Redesigning a nanobody against a cullin from Mycobacteriaceae

The target, a Mycobacteriaceae cullin (an E3 ubiquitin ligase subunit): MDLVDPGAESPRETWLRLLLIRAGFPRPQTQIPVYDEYGQLVAVIDMGWAGIKVGVDYEGDHHRTDRRTFNKDIKRAEALTELGWTDVRVTVEDTEGGIIWRVSAAWQRRT

The starting nanobody, numbered sequentially rather than by an antibody scheme: QVQLAESGGGLVQPGGSLRLSCSASGGTDSLYIMGWYRQAPGKQRELVASILLSDSGYTNYADSVKGRFTISRDNVEKRVYLEMNNLKPEDTAVYYCNAVSLVVKYWGQGTQVTVSS

The two are predicted to dock like this:
């Protein structure tokens, strides 16, 4: 099921997951649901480590000119932060070394 | 439980060099990252440098120390080093060794580095 598999990881997400594994991080969990204190789903994180609340999301190459989409992204980020997550957002503009640096920093910032 | 033991701090003149050492013992196979933080008086503790403990050995540095500091490891002695060159007064701080597992962060007791004429 190639075209409309809602659980399928994109090629860019696959690349990112493999980068983290090759860098020496433990194998990340994928498609991590995050619920608030009321049981409401607030986010599905592409990959990460739920036990330490470190997530890594691949952002598509797009401009944030759609106000509705932009506001939803802000609310998602606020909700994740309120729930104790550090979510590293990766774009096509990021280098491999930069990604590894930011994920390492997220591991270090968790308490 | 992992224990971290630090050494190598001291007083040096501007432009001088120091080498910090941190040895890890205990359940070290559970560690993924080791590194160094520093805390100057009145400031928050900040990351200085880190190294992944995998075969990749990726290193990361704070912008303020790039080109002057080098983190490395010694697999035989189970140690991590911070070579600090061209030290400046703003590098004055307590330096802490840090190690990170999936469940816990470990900290050393800290070693004072003072850069002063």
């Amino acid at each position: 099921m190639d075209l409309v598999d809602p659980g399928a990881e994109s090629p860019r997400e696959t690349w990112l997951r493999l980068l983290l594994i090759r860098a020496g991080f433990p194998r990340p969990q994928t498609q991590i649901p995050v619920y608030d204190e009321y049981g409401q789903l607030v986010a599905v994180i592409d990959m990460g480590w739920a036990g330490i609340k470190v997530g890594v999301d691949y952002e598509g190459d797009h401009h944030r000119t759609d106000r509705r989409t932009f506001n939803k992204d802000i609310k998602r980020a606020e909700a994740l932060t309120e729930l104790g997550w550090t979510d590293v957002r990766v774009t096509v503009e990021d280098t491999e070394g930069g990604i590894i640096w930011r994920v390492s920093a997220a591991w270090q910032r968790r308490t | 439980q992992v224990q971290l033991a630090e050494s190598g701090g001291g007083l040096v003149q501007p432009g001088g060099s120091l080498r910090l050492s941190c040895s890890a013992s205990g359940g070290t196979d559970s560690l993924y990252i080791m590194g160094w933080y520093r805390q100057a008086p009145g400031k928050q503790r900040e990351l200085v440098a880190s190294i992944l403990l995998s075969d990749s050995g990726y290193t990361n540095y704070a912008d303020s120390v790039k080109g002057r500091f080098t983190i490395s490891r010694d697999n035989v002695e189970k140690r991590v080093y911070l070579e600090m060159n061209n030290l400046k007064p703003e590098d004055t701080a307590v330096y802490y060794c840090n190690a990170v597992s999936l469940v816990v962060k470990y900290w050393g007791q800290g070693t004072q580095v003072t850069v002063s004429s």

Every structure and every verdict on binding here was computed, and none was measured.

1. The first mutant carried L102→K in the binder's CDR3, where the leucine had no reliable contacts because the starting design lacked a credible docking position. The replacement was predicted to be harmful. The mutant did not dock convincingly either, so the comparison was uncertain and no contact could explain it.

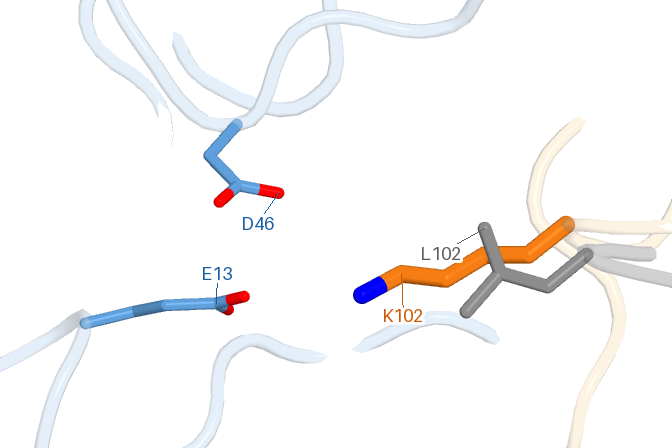
L102→K near target E13 and D46, with the old binder laid onto the new pose, the old side chain gray, the new one orange and target residues blue. Throughout, dashed lines are the polar contacts of just the one model drawn; a bond that most other predictions lack is treated as absent in the text.

2. The same leucine was next changed to an acidic residue, L102→E. This was predicted to be helpful, and the mutant became the best design so far. A defined pose emerged, with E102 against target P26. Negative charge may have suited a surface near target R27 and R110, although no salt bridge appeared.

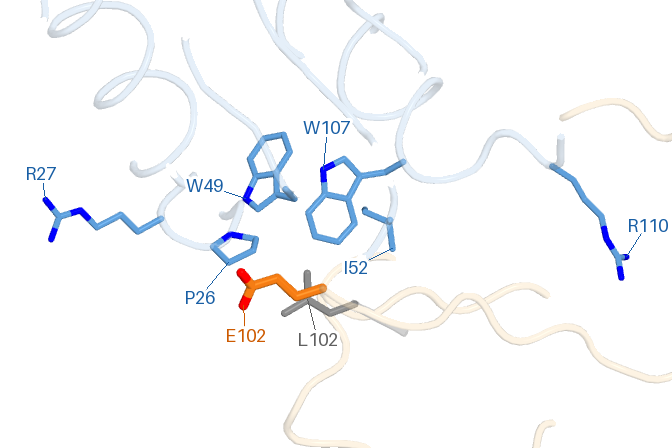
L102→E with target P26, R27, W49, I52, W107 and R110.

3. With E102 in place, Y32→M altered a CDR1 tyrosine that rested on target P26 and W107. The prediction was that it would be very harmful. The pose became unreliable, perhaps because a long, flexible methionine was poorly shaped to sit against those two rings.

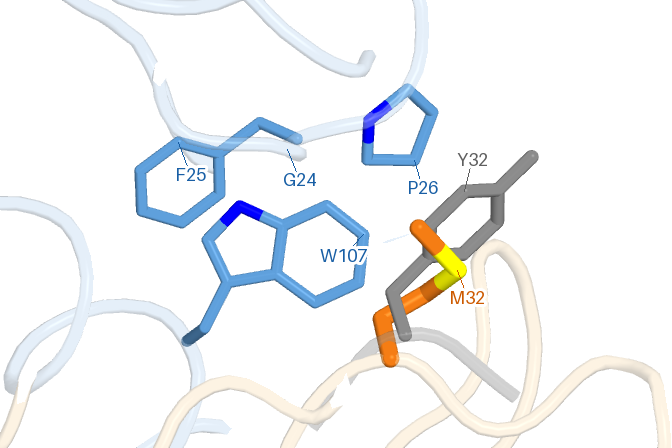
Y32→M with target G24, F25, P26 and W107.

4. This mutant combined S50→R in CDR2 with V103→S in CDR3. The serine had grazed target Q108, and the valine target G51 and I52. Together they were predicted to be severely harmful, and no dependable pose remained. Arginine may have crowded the target helix, or serine weakened a small nonpolar contact; the effects could not be separated.

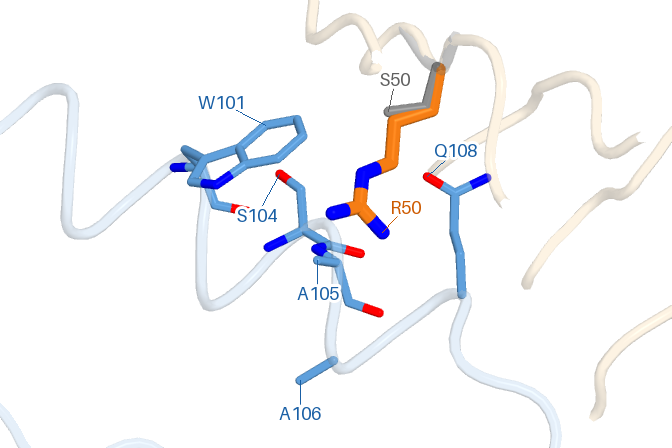
S50→R near target W101, S104, A105, A106 and Q108, with the mutant laid onto the earlier pose.

5. Y32→F came with S54→D. The tyrosine lay on target P26 and W107, while the CDR2 serine touched target G24 and hydrogen-bonded to the backbone of target A23. The pair was predicted to be very harmful. Docking became uncertain, possibly because aspartate cannot donate a hydrogen bond as serine does, though the missing tyrosine hydroxyl could also have mattered.

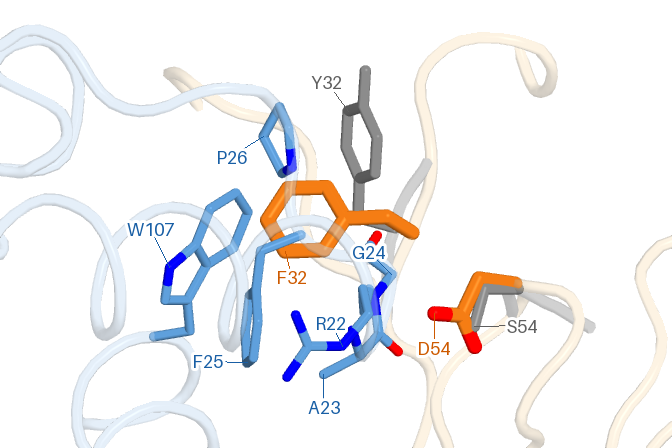
Y32→F and S54→D near target R22, A23, G24, F25, P26 and W107, with the mutant laid onto the earlier pose.

6. V100→I added one carbon to a CDR3 side chain in contact with target W107 and Q108. Small as it was, the replacement was predicted to be strongly harmful. The model no longer placed the binder reliably, suggesting that this spot had little spare room.

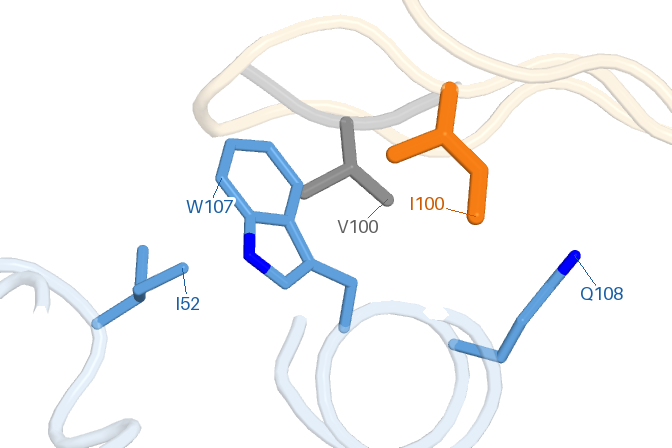
V100→I with target I52, W107 and Q108.

7. L52→W was paired with V104→L. The binder's CDR2 leucine sat against target A23 and F25, and its CDR3 valine just reached target I52. A very harmful effect was predicted. With no trustworthy pose to inspect, the bulky tryptophan was a plausible cause, but it was not tested alone.

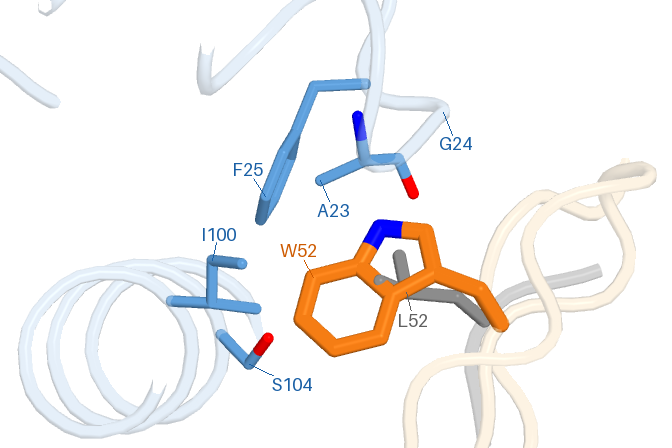
L52→W with target A23, G24, F25, I100 and S104.

8. Y32→I and V103→D changed the tyrosine on target P26 and W107 and the valine skimming target G51 and I52. This combination was predicted to be highly harmful and gave no convincing complex. A charge beside a nonpolar patch may have been costly, or isoleucine may have fitted poorly.

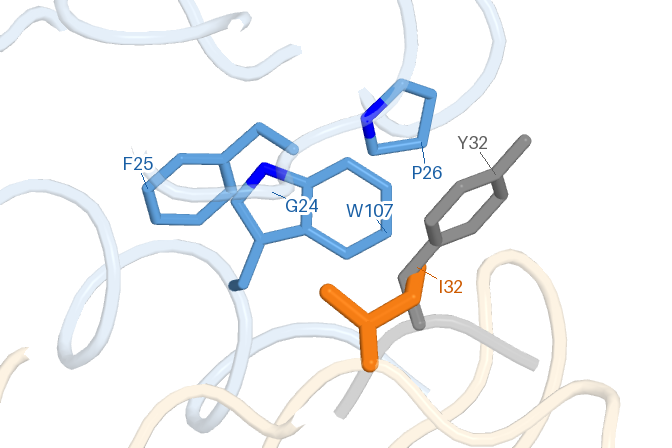
Y32→I with target G24, F25, P26 and W107.

9. In CDR2, Y58→R replaced a tyrosine that leaned on target I100. It was predicted to be very harmful. The binder lost its defined placement, probably because a flexible, charged side chain was a poor substitute for a ring against a hydrophobic residue.

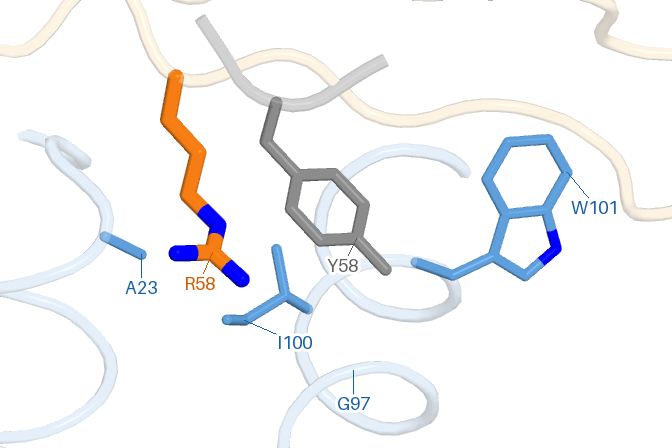
Y58→R with target A23, G97, I100 and W101.

10. S56→Q lengthened a CDR2 residue that hydrogen-bonded to the backbone of target A23. For this mutant, too, the predicted effect was severely harmful. No reliable pose survived; glutamine may have been too large for a loop lying so close to the target's main chain.

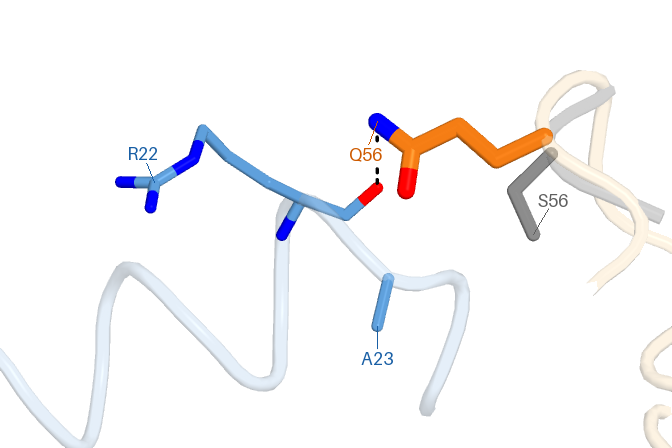
S56→Q with target R22 and A23.

11. Two binder tyrosines changed in Y32→S with Y58→F, the first having touched target P26 and W107, the second target I100. The two were predicted to be very harmful together. Docking was again doubtful. Serine offered little nonpolar surface and phenylalanine lacked a hydroxyl, and either loss might have been responsible.

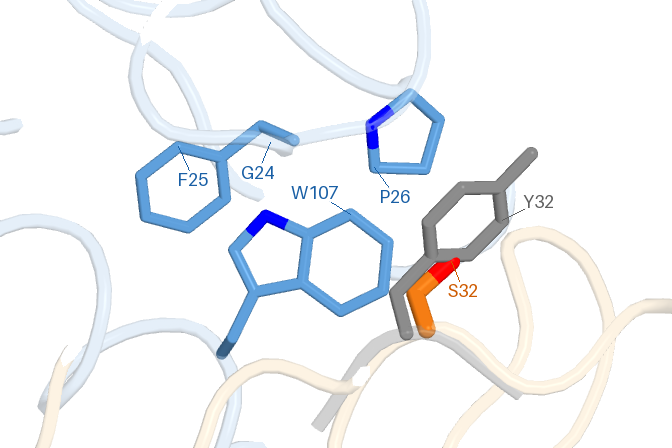
Y32→S with target G24, F25, P26 and W107.

12. S54→G accompanied V104→K. The serine had contacted target G24 and bonded to the backbone of target A23, while the valine brushed target I52. This mutant's replacements were predicted to be strongly harmful and left no credible pose. Glycine may have loosened CDR2, though this comparison could not distinguish its effect from the lysine's.

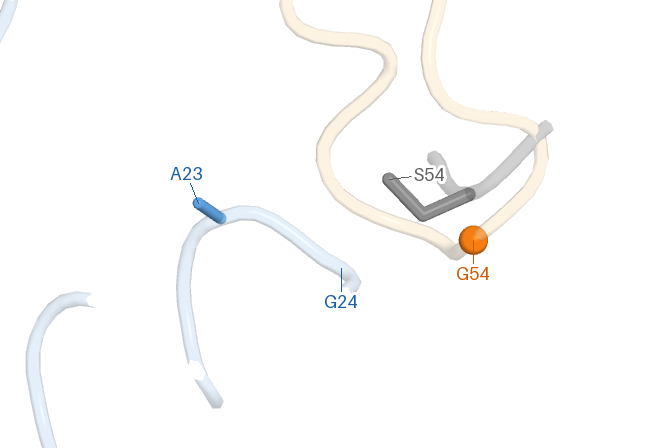
S54→G with target A23 and G24.

13. Y32→V was combined with V104→K, changing the tyrosine on target P26 and W107 and the valine at the edge of target I52. The pair was predicted to be helpful, and the mutant, which kept E102, became the best design so far. V32 held both contacts, K104 still brushed target I52, and binder L52 gained contact with target G24. Compact valine may have let the loops settle closer, although neither replacement could be credited alone. Lysine was evidently tolerable here, which cast suspicion on S54→G in the previous mutant.

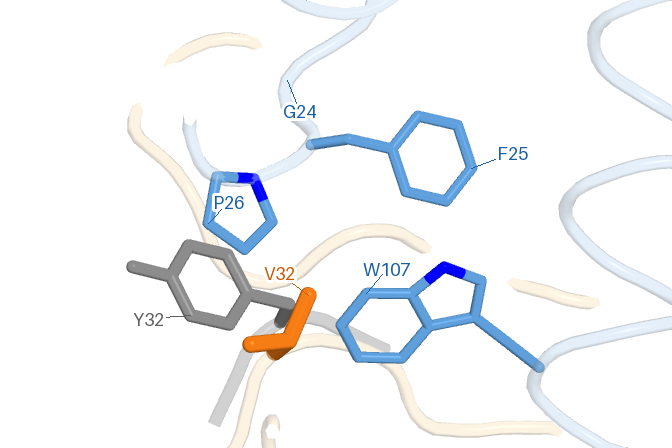
Y32→V with target G24, F25, P26 and W107.

14. On this new background, V32→L and V100→Y enlarged two side chains. V32 met target P26 and W107, and V100 now met target I52, W107 and Q108. The outcome was predicted to be very harmful, with no dependable pose. Crowding seemed likely, since even isoleucine had been unfavorable at position 100, but leucine may have contributed.

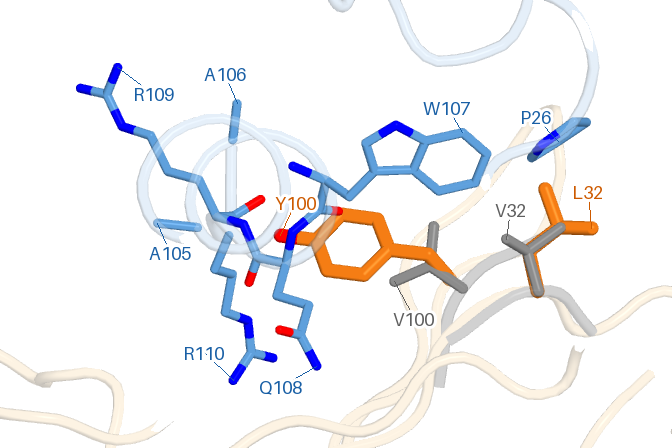
V100→Y and V32→L near target P26, A105, A106, W107, Q108, R109 and R110, with the mutant laid onto the earlier pose.

15. S54→H came with E102→Y. At this stage the serine touched target G24, while the glutamate lay on target P26 and shared a backbone-to-backbone hydrogen bond with target I52. These replacements were predicted to be highly harmful. The pose dissolved into uncertainty, perhaps because the glutamate that first established it was gone, or because histidine crowded CDR2.

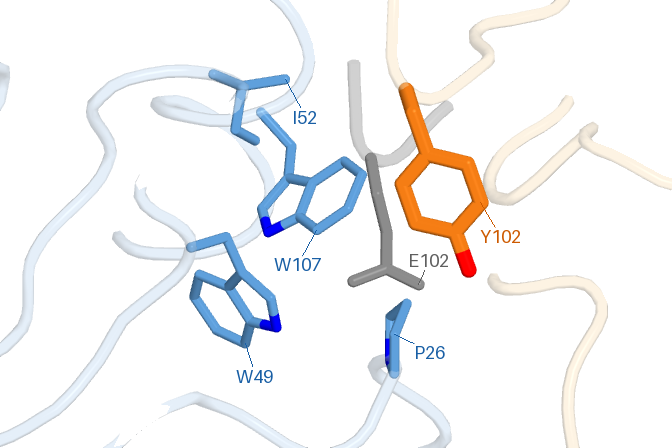
E102→Y with target P26, W49, I52 and W107.

16. S56→G and V100→A shortened the serine bonded to the backbone of target A23 and the valine against target I52, W107 and Q108. Together they were predicted to be helpful, and both were carried into the best design so far. G56 had no steady contact, A100 only grazed target W107, and binder S54 left target G24. However, binder Y58 formed a backbone-to-backbone hydrogen bond with target A23, and binder E102 gained contact with target W107. Removing bulk may have let these neighbors seat better, though the share due to each replacement was unknown.

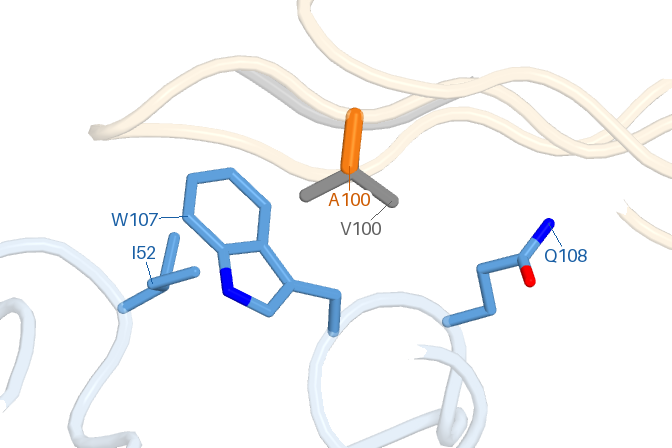
V100→A with target I52, W107 and Q108.

17. V32→G removed the side chain lying on target P26 and W107. It was predicted to be harmful, although the binder stayed docked. Glycine lost target P26 and scarcely reached target W107. Binder E102 also lost its contact with that tryptophan, while binder S54 regained target G24. Valine had probably supplied packing that supported CDR3 as well.

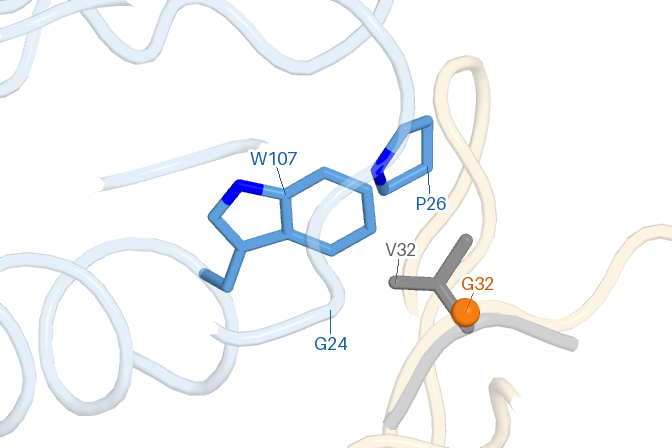
V32→G with target G24, P26 and W107.

18. V103→L enlarged the CDR3 residue lightly touching target G51 and I52. This was predicted to be harmless, with no real gain, so valine was retained. Leucine made the same faint contacts, suggesting an edge position where extra nonpolar bulk added little.

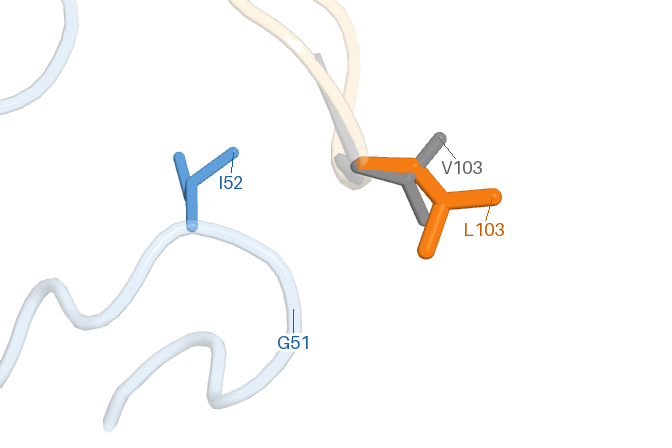
V103→L with target G51 and I52.

The best design overall was mutant 16, carrying Y32→V, S56→G, V100→A, L102→E and V104→K. It was predicted to bind far better than the starting nanobody, with moderate confidence in the modelled interface.

Its sequence: QVQLAESGGGLVQPGGSLRLSCSASGGTDSLVIMGWYRQAPGKQRELVASILLSDGGYTNYADSVKGRFTISRDNVEKRVYLEMNNLKPEDTAVYYCNAASEVKKYWGQGTQVTVSS

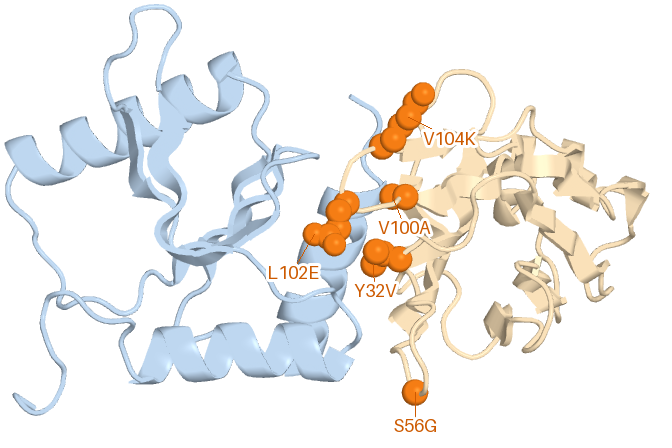
The whole final complex, with the target pale blue, the binder pale orange and the side chains that differ from the start as orange spheres.

Overall, the predictions favored close packing around target P26 and W107. Binder V32 and E102 touched both, and E102 also reached target W49 and made a backbone hydrogen bond with target I52. Glutamate was the preferred residue tried at 102. Compact, nonpolar valine suited 32, although tyrosine also supported a pose. Along the target's A23–F25 stretch, the predictions favored keeping hydrophobic binder L52 and aromatic Y58, which also covered target I100.

Other modelled contacts came from binder positions never varied, so their preferences remained untested. Target Q108 was surrounded by binder I33, Y37, L47, N98 and the binder's own W107, with N98 supplying a hydrogen bond. Binder L47, N60 and A62 covered target W101, N60 bonded to target S104, and binder K105 bonded to the backbone of target A106 and R109. Binder R45 lay against target R110, a possible charge repulsion.

The predictions favored small residues at binder positions 56 and 100, and tolerated valine or leucine at 103 and lysine at 104. They argued against extra bulk at 56 or 100, methionine or glycine at 32, arginine at 58 and, less surely, lysine at 102. Enlarging binder positions 50 or 52, replacing S54 or making 103 polar also looked unfavorable, but those replacements were only seen in pairs.